The target is a bacterial toxin of the RelE/ParE family, from a type II toxin-antitoxin system. The site in question is a patch formed by its N-terminal strand and the helices that follow.

Target sequence: MIKLRWTTQAVDDLEAIRSFIGNDSVAYADLVVARLLEAVKRLEHFPRSGRTVPELSDPQLREIIESPYRIVYRVRNETVEILTVFRASRLMPSVLGD

The starting binder was a nanobody (VHH) of 121 residues: QVQLVESGGGVVQPGRSLRLSCAASGFTVELYNVGWYRQAPGKQRELVASINIGGSSIYYADSVKGRFTISRDNSKNTMYLQMNSLKPEDTAVYYCAKEKADTGDDSADVWGQGTQVTVSS

This is the structural model for those sequences.
Amino acid sequence: MIKLRWTTQAVDDLEAIRSFIGNDSVAYADLVVARLLEAVKRLEHFPRSGRTVPELSDPQLREIIESPYRIVYRVRNETVEILTVFRASRLMPSVLGD
Amino acid sequence: QVQLVESGGGVVQPGRSLRLSCAASGFTVELYNVGWYRQAPGKQRELVASINIGGSSIYYADSVKGRFTISRDNSKNTMYLQMNSLKPEDTAVYYCAKEKADTGDDSADVWGQGTQVTVSS
């Protein structure tokens, strides 16, 4: 059974996304967050559905796109670990390089 | 500032129902593991029910399974505990709590002030 786990960084990313959108529309911010959570939940059934992250050479790092966001995760020991969520137009967060 | 405020407690007869509310401010309730705890006089605080980030899993203590239901309304940033078929042993101060993000640290970091539930004939 695949276990889904959220890192502190990934949760902080979702809070920031919700806050930014919520300045203009709370209802839309909630919809975007719900879409991101639902996209991640599908990884419990399809953990390898994402592609490898092109900026990095680590084969355990994968991503799915929920436009305009990239959701980066790692598959390890039957665990899907969500590492960060950010806009596709932005640079990959340095926290993954560590 | 991060706050949790419980409401809905009261005095009821055995077999009746109460619904507790936990209004959250300063954070998005859907994005954290949140739960209800209770503490009867002279006893240790115990976890009653919890719901994980995004609603991925729900826990109930054995003493309340089938009688209590945890839920939340993300549009109101509020968590609920529906308590049915109340028994005298459910008498306690009920607290809502938020855990830190899931990094392997299961400790609650923010607590409400509590709401009293008293079940007596």
């Amino acid at each position: 059974m695949i276990k889904l786990r959220w890192t502190t960084q990934a949760v902080d990313d979702l809070e920031a996304i919700r806050s930014f959108i919520g300045n203009d529309s709370v209802a839309y911010a909630d919809l975007v967050v719900a879409r991101l959570l639902e996209a991640v939940k599908r990884l419990e059934h399809f953990p390898r559905s994402g592609r490898t992250v092109p900026e990095l050479s680590d084969p355990q790092l994968r991503e799915i796109i929920e436009s305009p966001y990239r959701i980066v995760y790692r598959v390890r020991n039957e665990t899907v670990e969500i590492l960060t969520v950010f806009r596709a137009s932005r640079l990959m967060p340095s926290v993954l390089g560590d | 500032q991060v706050q949790l405020v419980e409401s809905g407690g009261g005095v009821v007869q055995p077999g009746r129902s109460l619904r507790l509310s936990c209004a959250a401010s300063g954070f998005t309730v859907e994005l954290y593991n949140v739960g209800w705890y209770r503490q009867a006089p002279g006893k240790q605080r115990e976890l009653v029910a919890s719901i994980n980030i995004g609603g991925s899993s729900i826990y109930y203590a054995d003493s309340v399974k089938g009688r209590f239901t945890i839920s939340r309304d993300n549009s109101k940033n509020t968590m609920y505990l529906q308590m049915n078929s109340l028994k005298p042993e459910d008498t306690a101060v009920y607290y809502c709590a938020k855990e830190k993000a899931d990094t392997g640290d299961d400790s609650a970091d923010v607590w409400g002030q509590g709401t009293q539930v008293t079940v007596s004939s």

All structures and outcomes here came from prediction rather than measurement, so real binding may differ.

In the starting model, CDR1 of the binder lay across the helical part of the site. Its Thr28 and Tyr32 hydrogen-bonded to target Glu15, while its Leu31 rested against target Leu14, Glu15 and Leu37. Binder Ile53 in CDR2 met target Trp6 and Leu37, and binder Ala101 in CDR3 met target Val11. Each step below made one or two replacements in the binder and was compared with the parent sequence, meaning the best design up to that point.

Step 1 combined Y32L in CDR1 with D102S in CDR3, and the predicted affinity moved downward. Binder Tyr32 had leaned on target Val11 and hydrogen-bonded to Glu15, while binder Asp102 had only grazed target Arg5, Trp6 and Thr7. The variant could not be placed reliably. Leucine lacks the tyrosine hydroxyl and serine removes a negative charge near an arginine, so either could have contributed. Neither was kept.

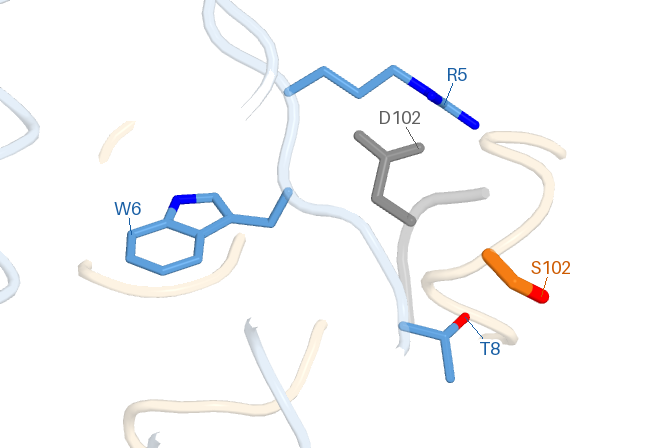
D102S near target Arg5, Trp6 and Thr8, with the variant laid onto the earlier design's pose, the old side chain in gray, the new one in orange and target residues in blue. Dashes in these pictures mark polar contacts in a single prediction; the description keeps to bonds found in a majority of the models.

Step 2 tried G54R in CDR2, with which the target was expected to be held far more weakly. Binder Gly54 had been at the edge of contact with target Leu37, and the arginine variant had no dependable binding geometry. A long, charged side chain may fit poorly beside this hydrophobic patch, or the loop may need the backbone freedom of glycine. Gly54 stayed.

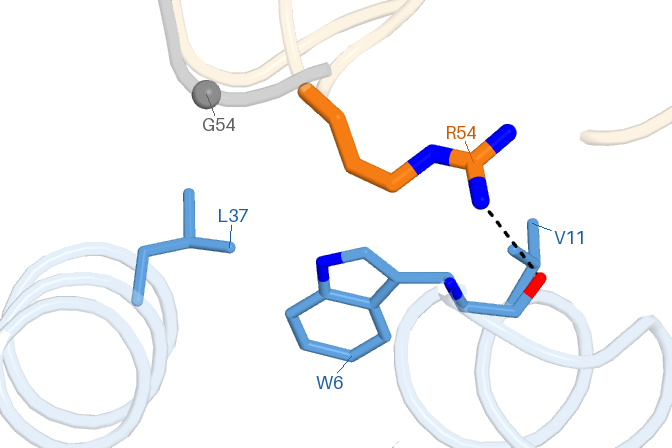
G54R with target Trp6, Val11 and Leu37.

In step 3, with E30R in CDR1 and G104D in CDR3, the modelled affinity for the target rose. Binder Glu30 had rested on target Leu37, whereas Arg30 lightly brushed target Asp30, Val33, Ala34 and Leu37. Binder Gly104 had no consistent partner, but Asp104 formed salt bridges with target Lys3 and Arg5.

Both replacements made electrostatic sense, since one removed an acid near target Asp30 and the other set an acid beside the basic strand. They were tested together, so the gain could not be assigned to either. Both entered the parent sequence.

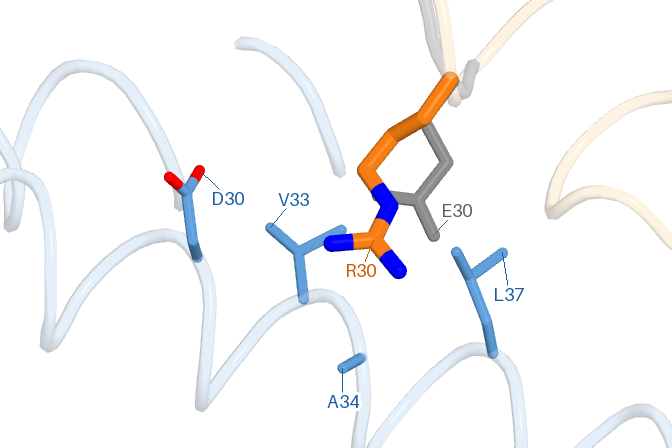
E30R with target Asp30, Val33, Ala34 and Leu37.

Step 4 paired T28Y in CDR1 with I53M in CDR2, and the computed effect was unfavorable for binding. Binder Tyr28 kept the backbone hydrogen bond to target Glu15 and the contact with Arg18, but lost the side-chain hydrogen bond that threonine had made to Glu15. Binder Met53 still met target Trp6 but traded Leu37 for Val11, and binder Leu31 also came away from target Leu37. The cost may have been polar, hydrophobic or both. The pair was dropped.

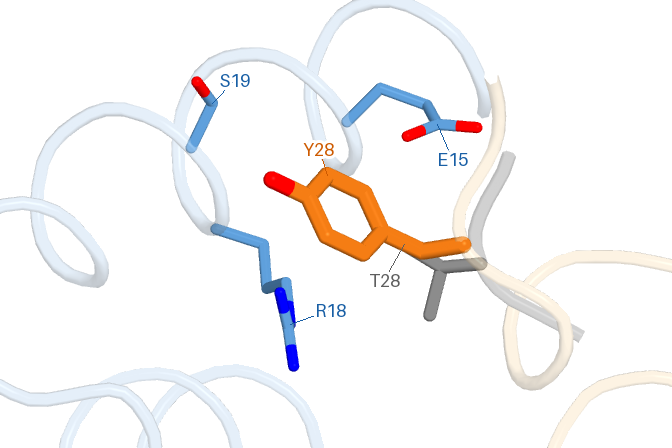
T28Y with target Glu15, Arg18 and Ser19.

Step 5, R30K in CDR1, appeared strongly detrimental to predicted binding. Binder Arg30 had made only glancing contacts along the target helix from Asp30 to Leu37, yet the lysine variant found no convincing position on the target. Lysine keeps the positive charge, which suggested that charge alone was not enough here. Such light contacts did not explain the size of the loss. Arg30 was retained.

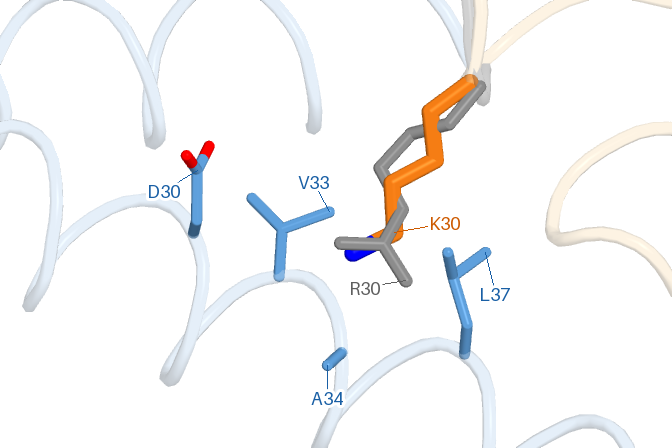
R30K with target Asp30, Val33, Ala34 and Leu37.

Under T28W in CDR1, the replacement in step 6, the computed affinity moved sharply downward. Binder Thr28 had engaged target Glu15 through both backbone and side chain while lying against Arg18. No trustworthy complex emerged with tryptophan. Its large ring probably could not reproduce the short hydrogen bond of the threonine hydroxyl, and the parent sequence stood.

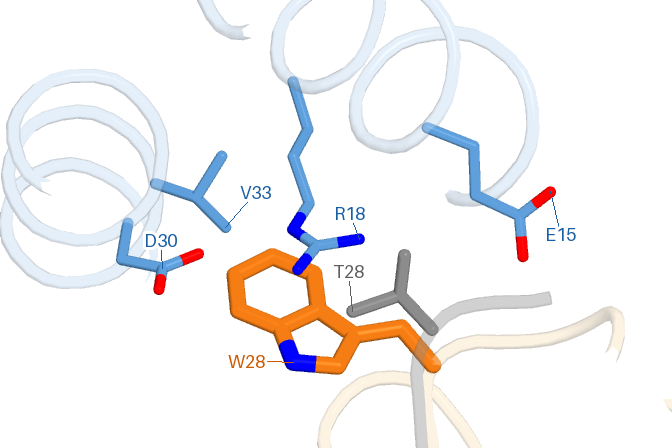
T28W with target Glu15, Arg18, Asp30 and Val33.

Step 7 put T28I at the same position, and the prediction was that the target would be held much more weakly. The placement of the variant was again uncertain. This was an informative comparison, because isoleucine is beta-branched like threonine and only somewhat larger, but has no hydroxyl. It pointed to the hydrogen bond with target Glu15, more than size alone, as the likely value of binder Thr28. The threonine stayed.

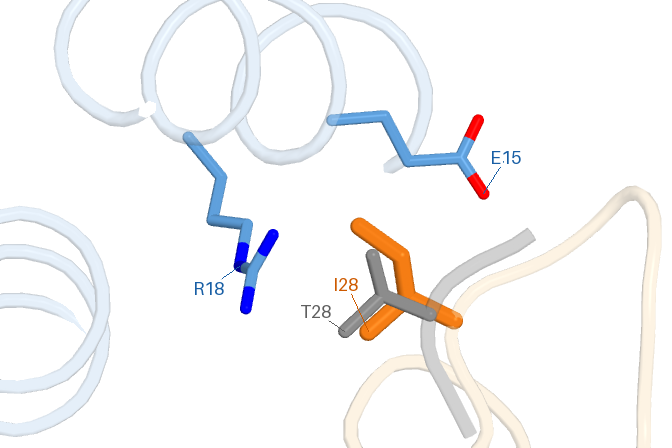
T28I with target Glu15 and Arg18.

With T103W in CDR3, in step 8, the predicted affinity fell. Binder Thr103 had only skimmed target Arg5, while Trp103 made a backbone hydrogen bond to it and lay against target Arg5, Thr7 and Glu81. However, binder Asp102 lost the salt bridge to target Arg5 that it had in the parent sequence. The added packing may not have repaid the loss of that charge pair, and the replacement was set aside.

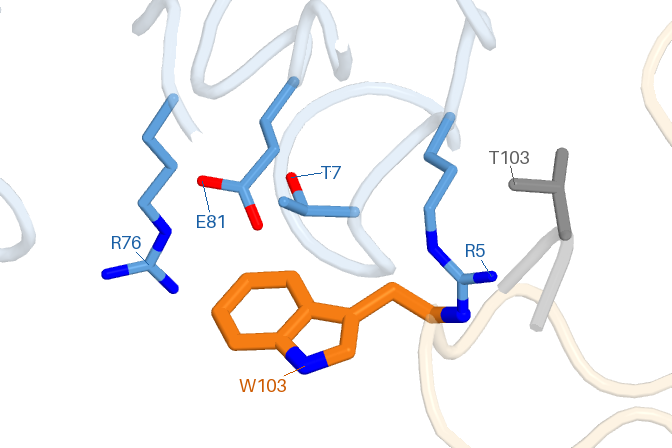
T103W with target Arg5, Thr7, Arg76 and Glu81, the old binder laid onto the new pose.

Step 9 was L31F in CDR1, and its modelled effect was very unfavorable for binding. Binder Leu31 had nestled among target Leu14, Glu15 and Leu37, bridging the helices. The phenylalanine variant gave no reliable arrangement to inspect. A plausible reading was that this spot suited a branched aliphatic side chain better than a larger, flat ring. Leu31 remained.

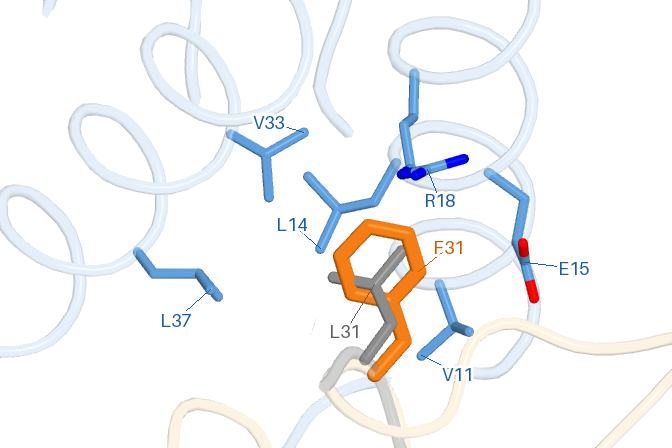
L31F with target Val11, Leu14, Glu15, Arg18, Val33 and Leu37.

In step 10, I53S in CDR2 looked highly detrimental to binding in the prediction. Binder Ile53 had covered target Trp6 and Leu37, and with serine the nanobody had no well-defined position. A small polar side chain would be expected to leave much of that hydrophobic surface uncovered. The replacement was not kept.

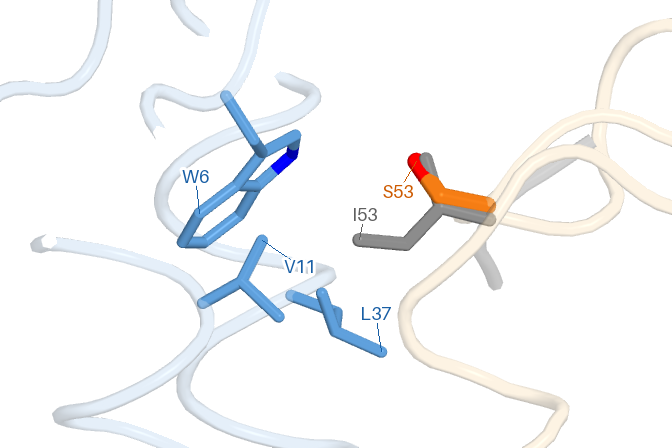
I53S with target Trp6, Val11 and Leu37.

Step 11 made F27L and T28G together in CDR1, and the expected affinity moved steeply downward. Binder Phe27 had been in marginal contact with target Glu15, the residue to which binder Thr28 hydrogen-bonded. The variant could not be located on the target with confidence. Glycine removes the hydroxyl and loosens the backbone, while a phenylalanine at position 27 often supports the fold of CDR1, so either change may have mattered. Both were discarded.

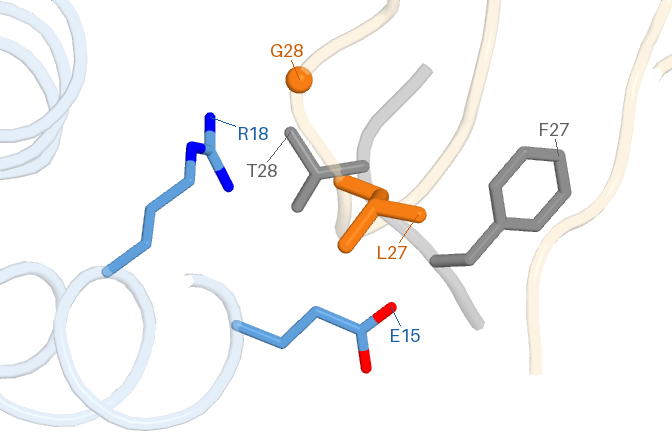
F27L and T28G with target Glu15 and Arg18.

Step 12 combined L31H in CDR1 with D104Q in CDR3, and the modelled hold on the target became far weaker. Histidine put a polar ring where binder Leu31 had met target Leu14 and Leu37. Glutamine removed the charge through which binder Asp104 had paired with target Lys3 and Arg5. With no credible complex and both changes made at once, their shares could not be separated. The parent sequence was unchanged.

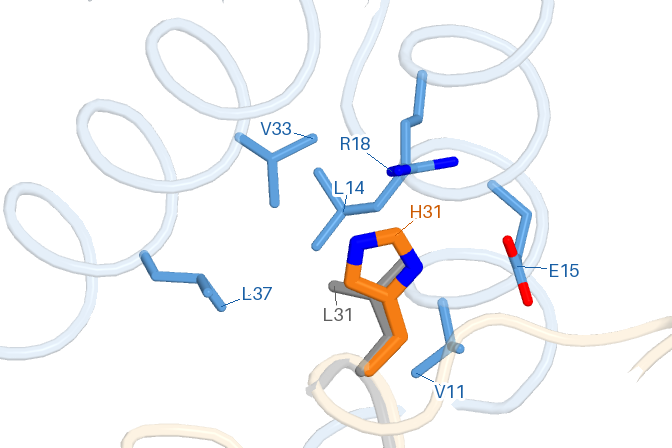
L31H with target Val11, Leu14, Glu15, Arg18, Val33 and Leu37, the variant laid onto the earlier design's pose.

With V34T in CDR1, in step 13, the computed affinity rose. Neither valine nor threonine at binder position 34 made lasting contact with the target, so direct contacts did not explain the gain. The two are close in shape, and the new hydroxyl might have influenced how the nearby loops sat. V34T joined E30R and G104D in the parent sequence.

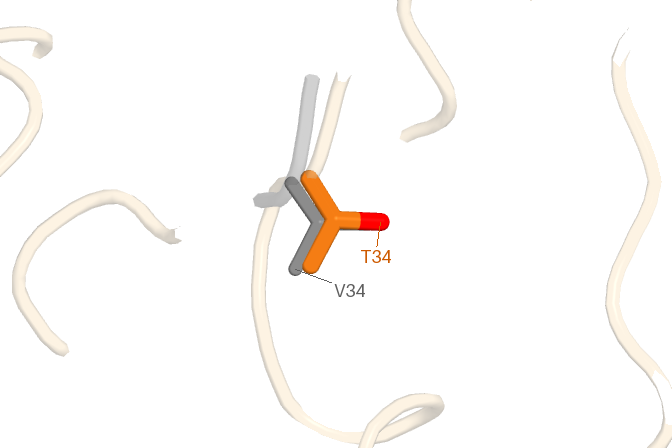
V34T, with no target residue close enough to be drawn.

Step 14 tested A101L in CDR3, whose predicted effect on binding was unfavorable. Binder Ala101 had sat against target Thr8 and Val11, and Leu101 met the same residues. The contacts therefore offered no clear cause, although the extra bulk gained no new partner and may have crowded a place that a methyl group already filled. Ala101 was kept.

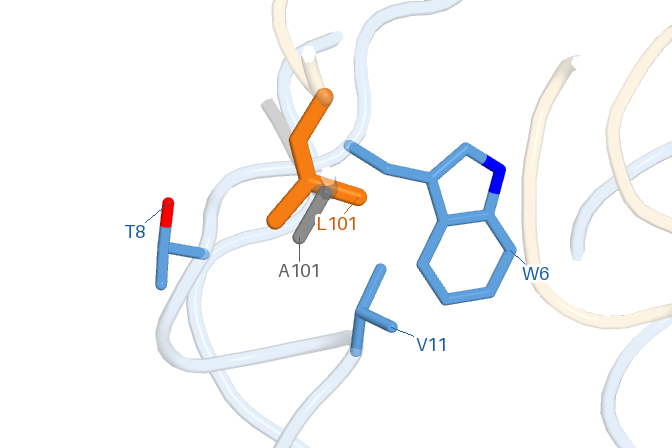
A101L with target Trp6, Thr8 and Val11.

Step 15, T103F in CDR3, appeared severely detrimental to modelled binding. In the parent sequence as it then stood, binder Thr103 hydrogen-bonded to the backbone of target Trp6 through both its own backbone and its side chain. Phe103 lost those bonds and lay against target Arg5 and Glu81 instead. Contacts of binder Ser56 with target Lys41 and of binder Asp104 with target Arg5 also disappeared. As with tryptophan earlier, an aromatic ring here seemed to disturb the fit of CDR3 along the strand. Thr103 stayed.

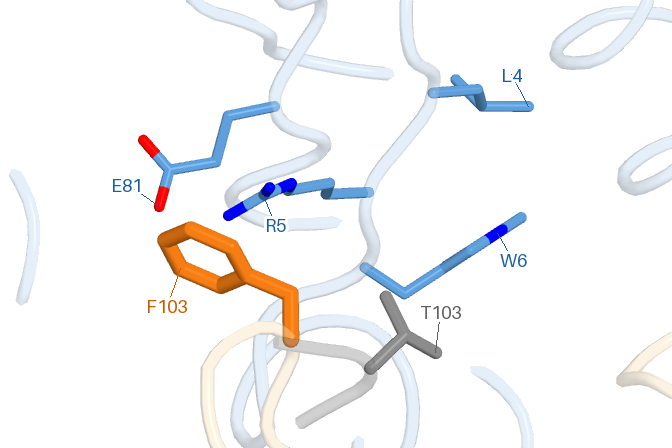
T103F with target Leu4, Arg5, Trp6 and Glu81.

Under A108I in CDR3, in step 16, the predicted affinity moved strongly upward. Binder position 108 had no persistent target contact before or after, but binder Tyr32 gained a packing contact with target Glu15. The larger hydrophobic side chain may have braced the loops from within the nanobody, though the contacts alone did not account for so large a gain. The replacement was carried forward.

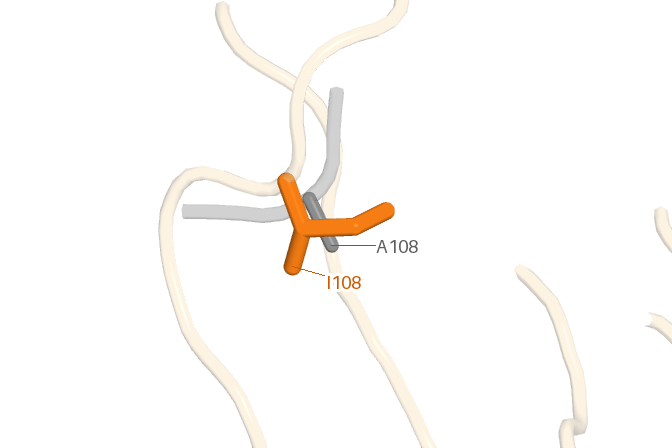
A108I, with no target residue near enough to be shown.

The best design of the series carried E30R, V34T, G104D and A108I. It ranked far above the start in predicted binding, and its interface was modelled with confidence.

Final sequence: QVQLVESGGGVVQPGRSLRLSCAASGFTVRLYNTGWYRQAPGKQRELVASINIGGSSIYYADSVKGRFTISRDNSKNTMYLQMNSLKPEDTAVYYCAKEKADTDDDSIDVWGQGTQVTVSS

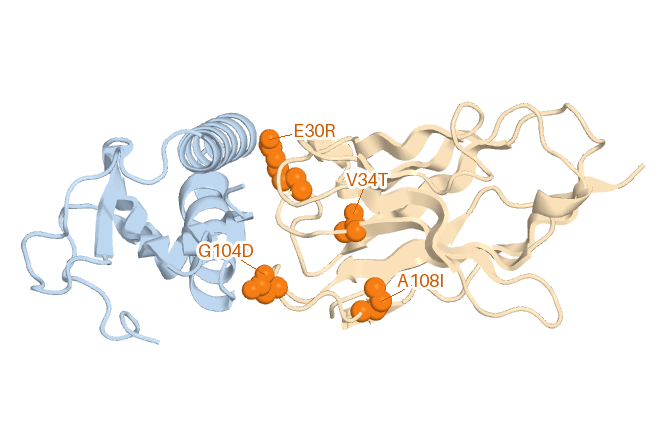
The whole final complex, with the target in pale blue, the binder in pale orange and the side chains that differ from the start as orange spheres.

On the helical part of this target, the predictions favored hydrogen-bond donors around Glu15, supplied by binder Thr28 and Tyr32. Beside them they favored aliphatic side chains of matched size: binder Leu31 against target Leu14 and Leu37, binder Ile53 against target Trp6 and Leu37, and the small binder Ala101 against target Thr8 and Val11. At the rim, binder Ser56 met target Lys41, and binder Arg30, much preferred to lysine, met target Ala34.

Along the strand, they favored a small polar residue flanked by acids. Binder Thr103 hydrogen-bonded to the backbone of target Trp6, while binder Asp102 and Asp104 paired with target Arg5 and Lys3, respectively. Away from the contact surface, threonine at binder position 34 and isoleucine at 108 were preferred, presumably for indirect reasons.

The predictions argued against giving up the threonine at binder position 28, putting aromatic rings at 31 or 103, shrinking 53 to a small polar residue, or adding bulk at 54 or 101.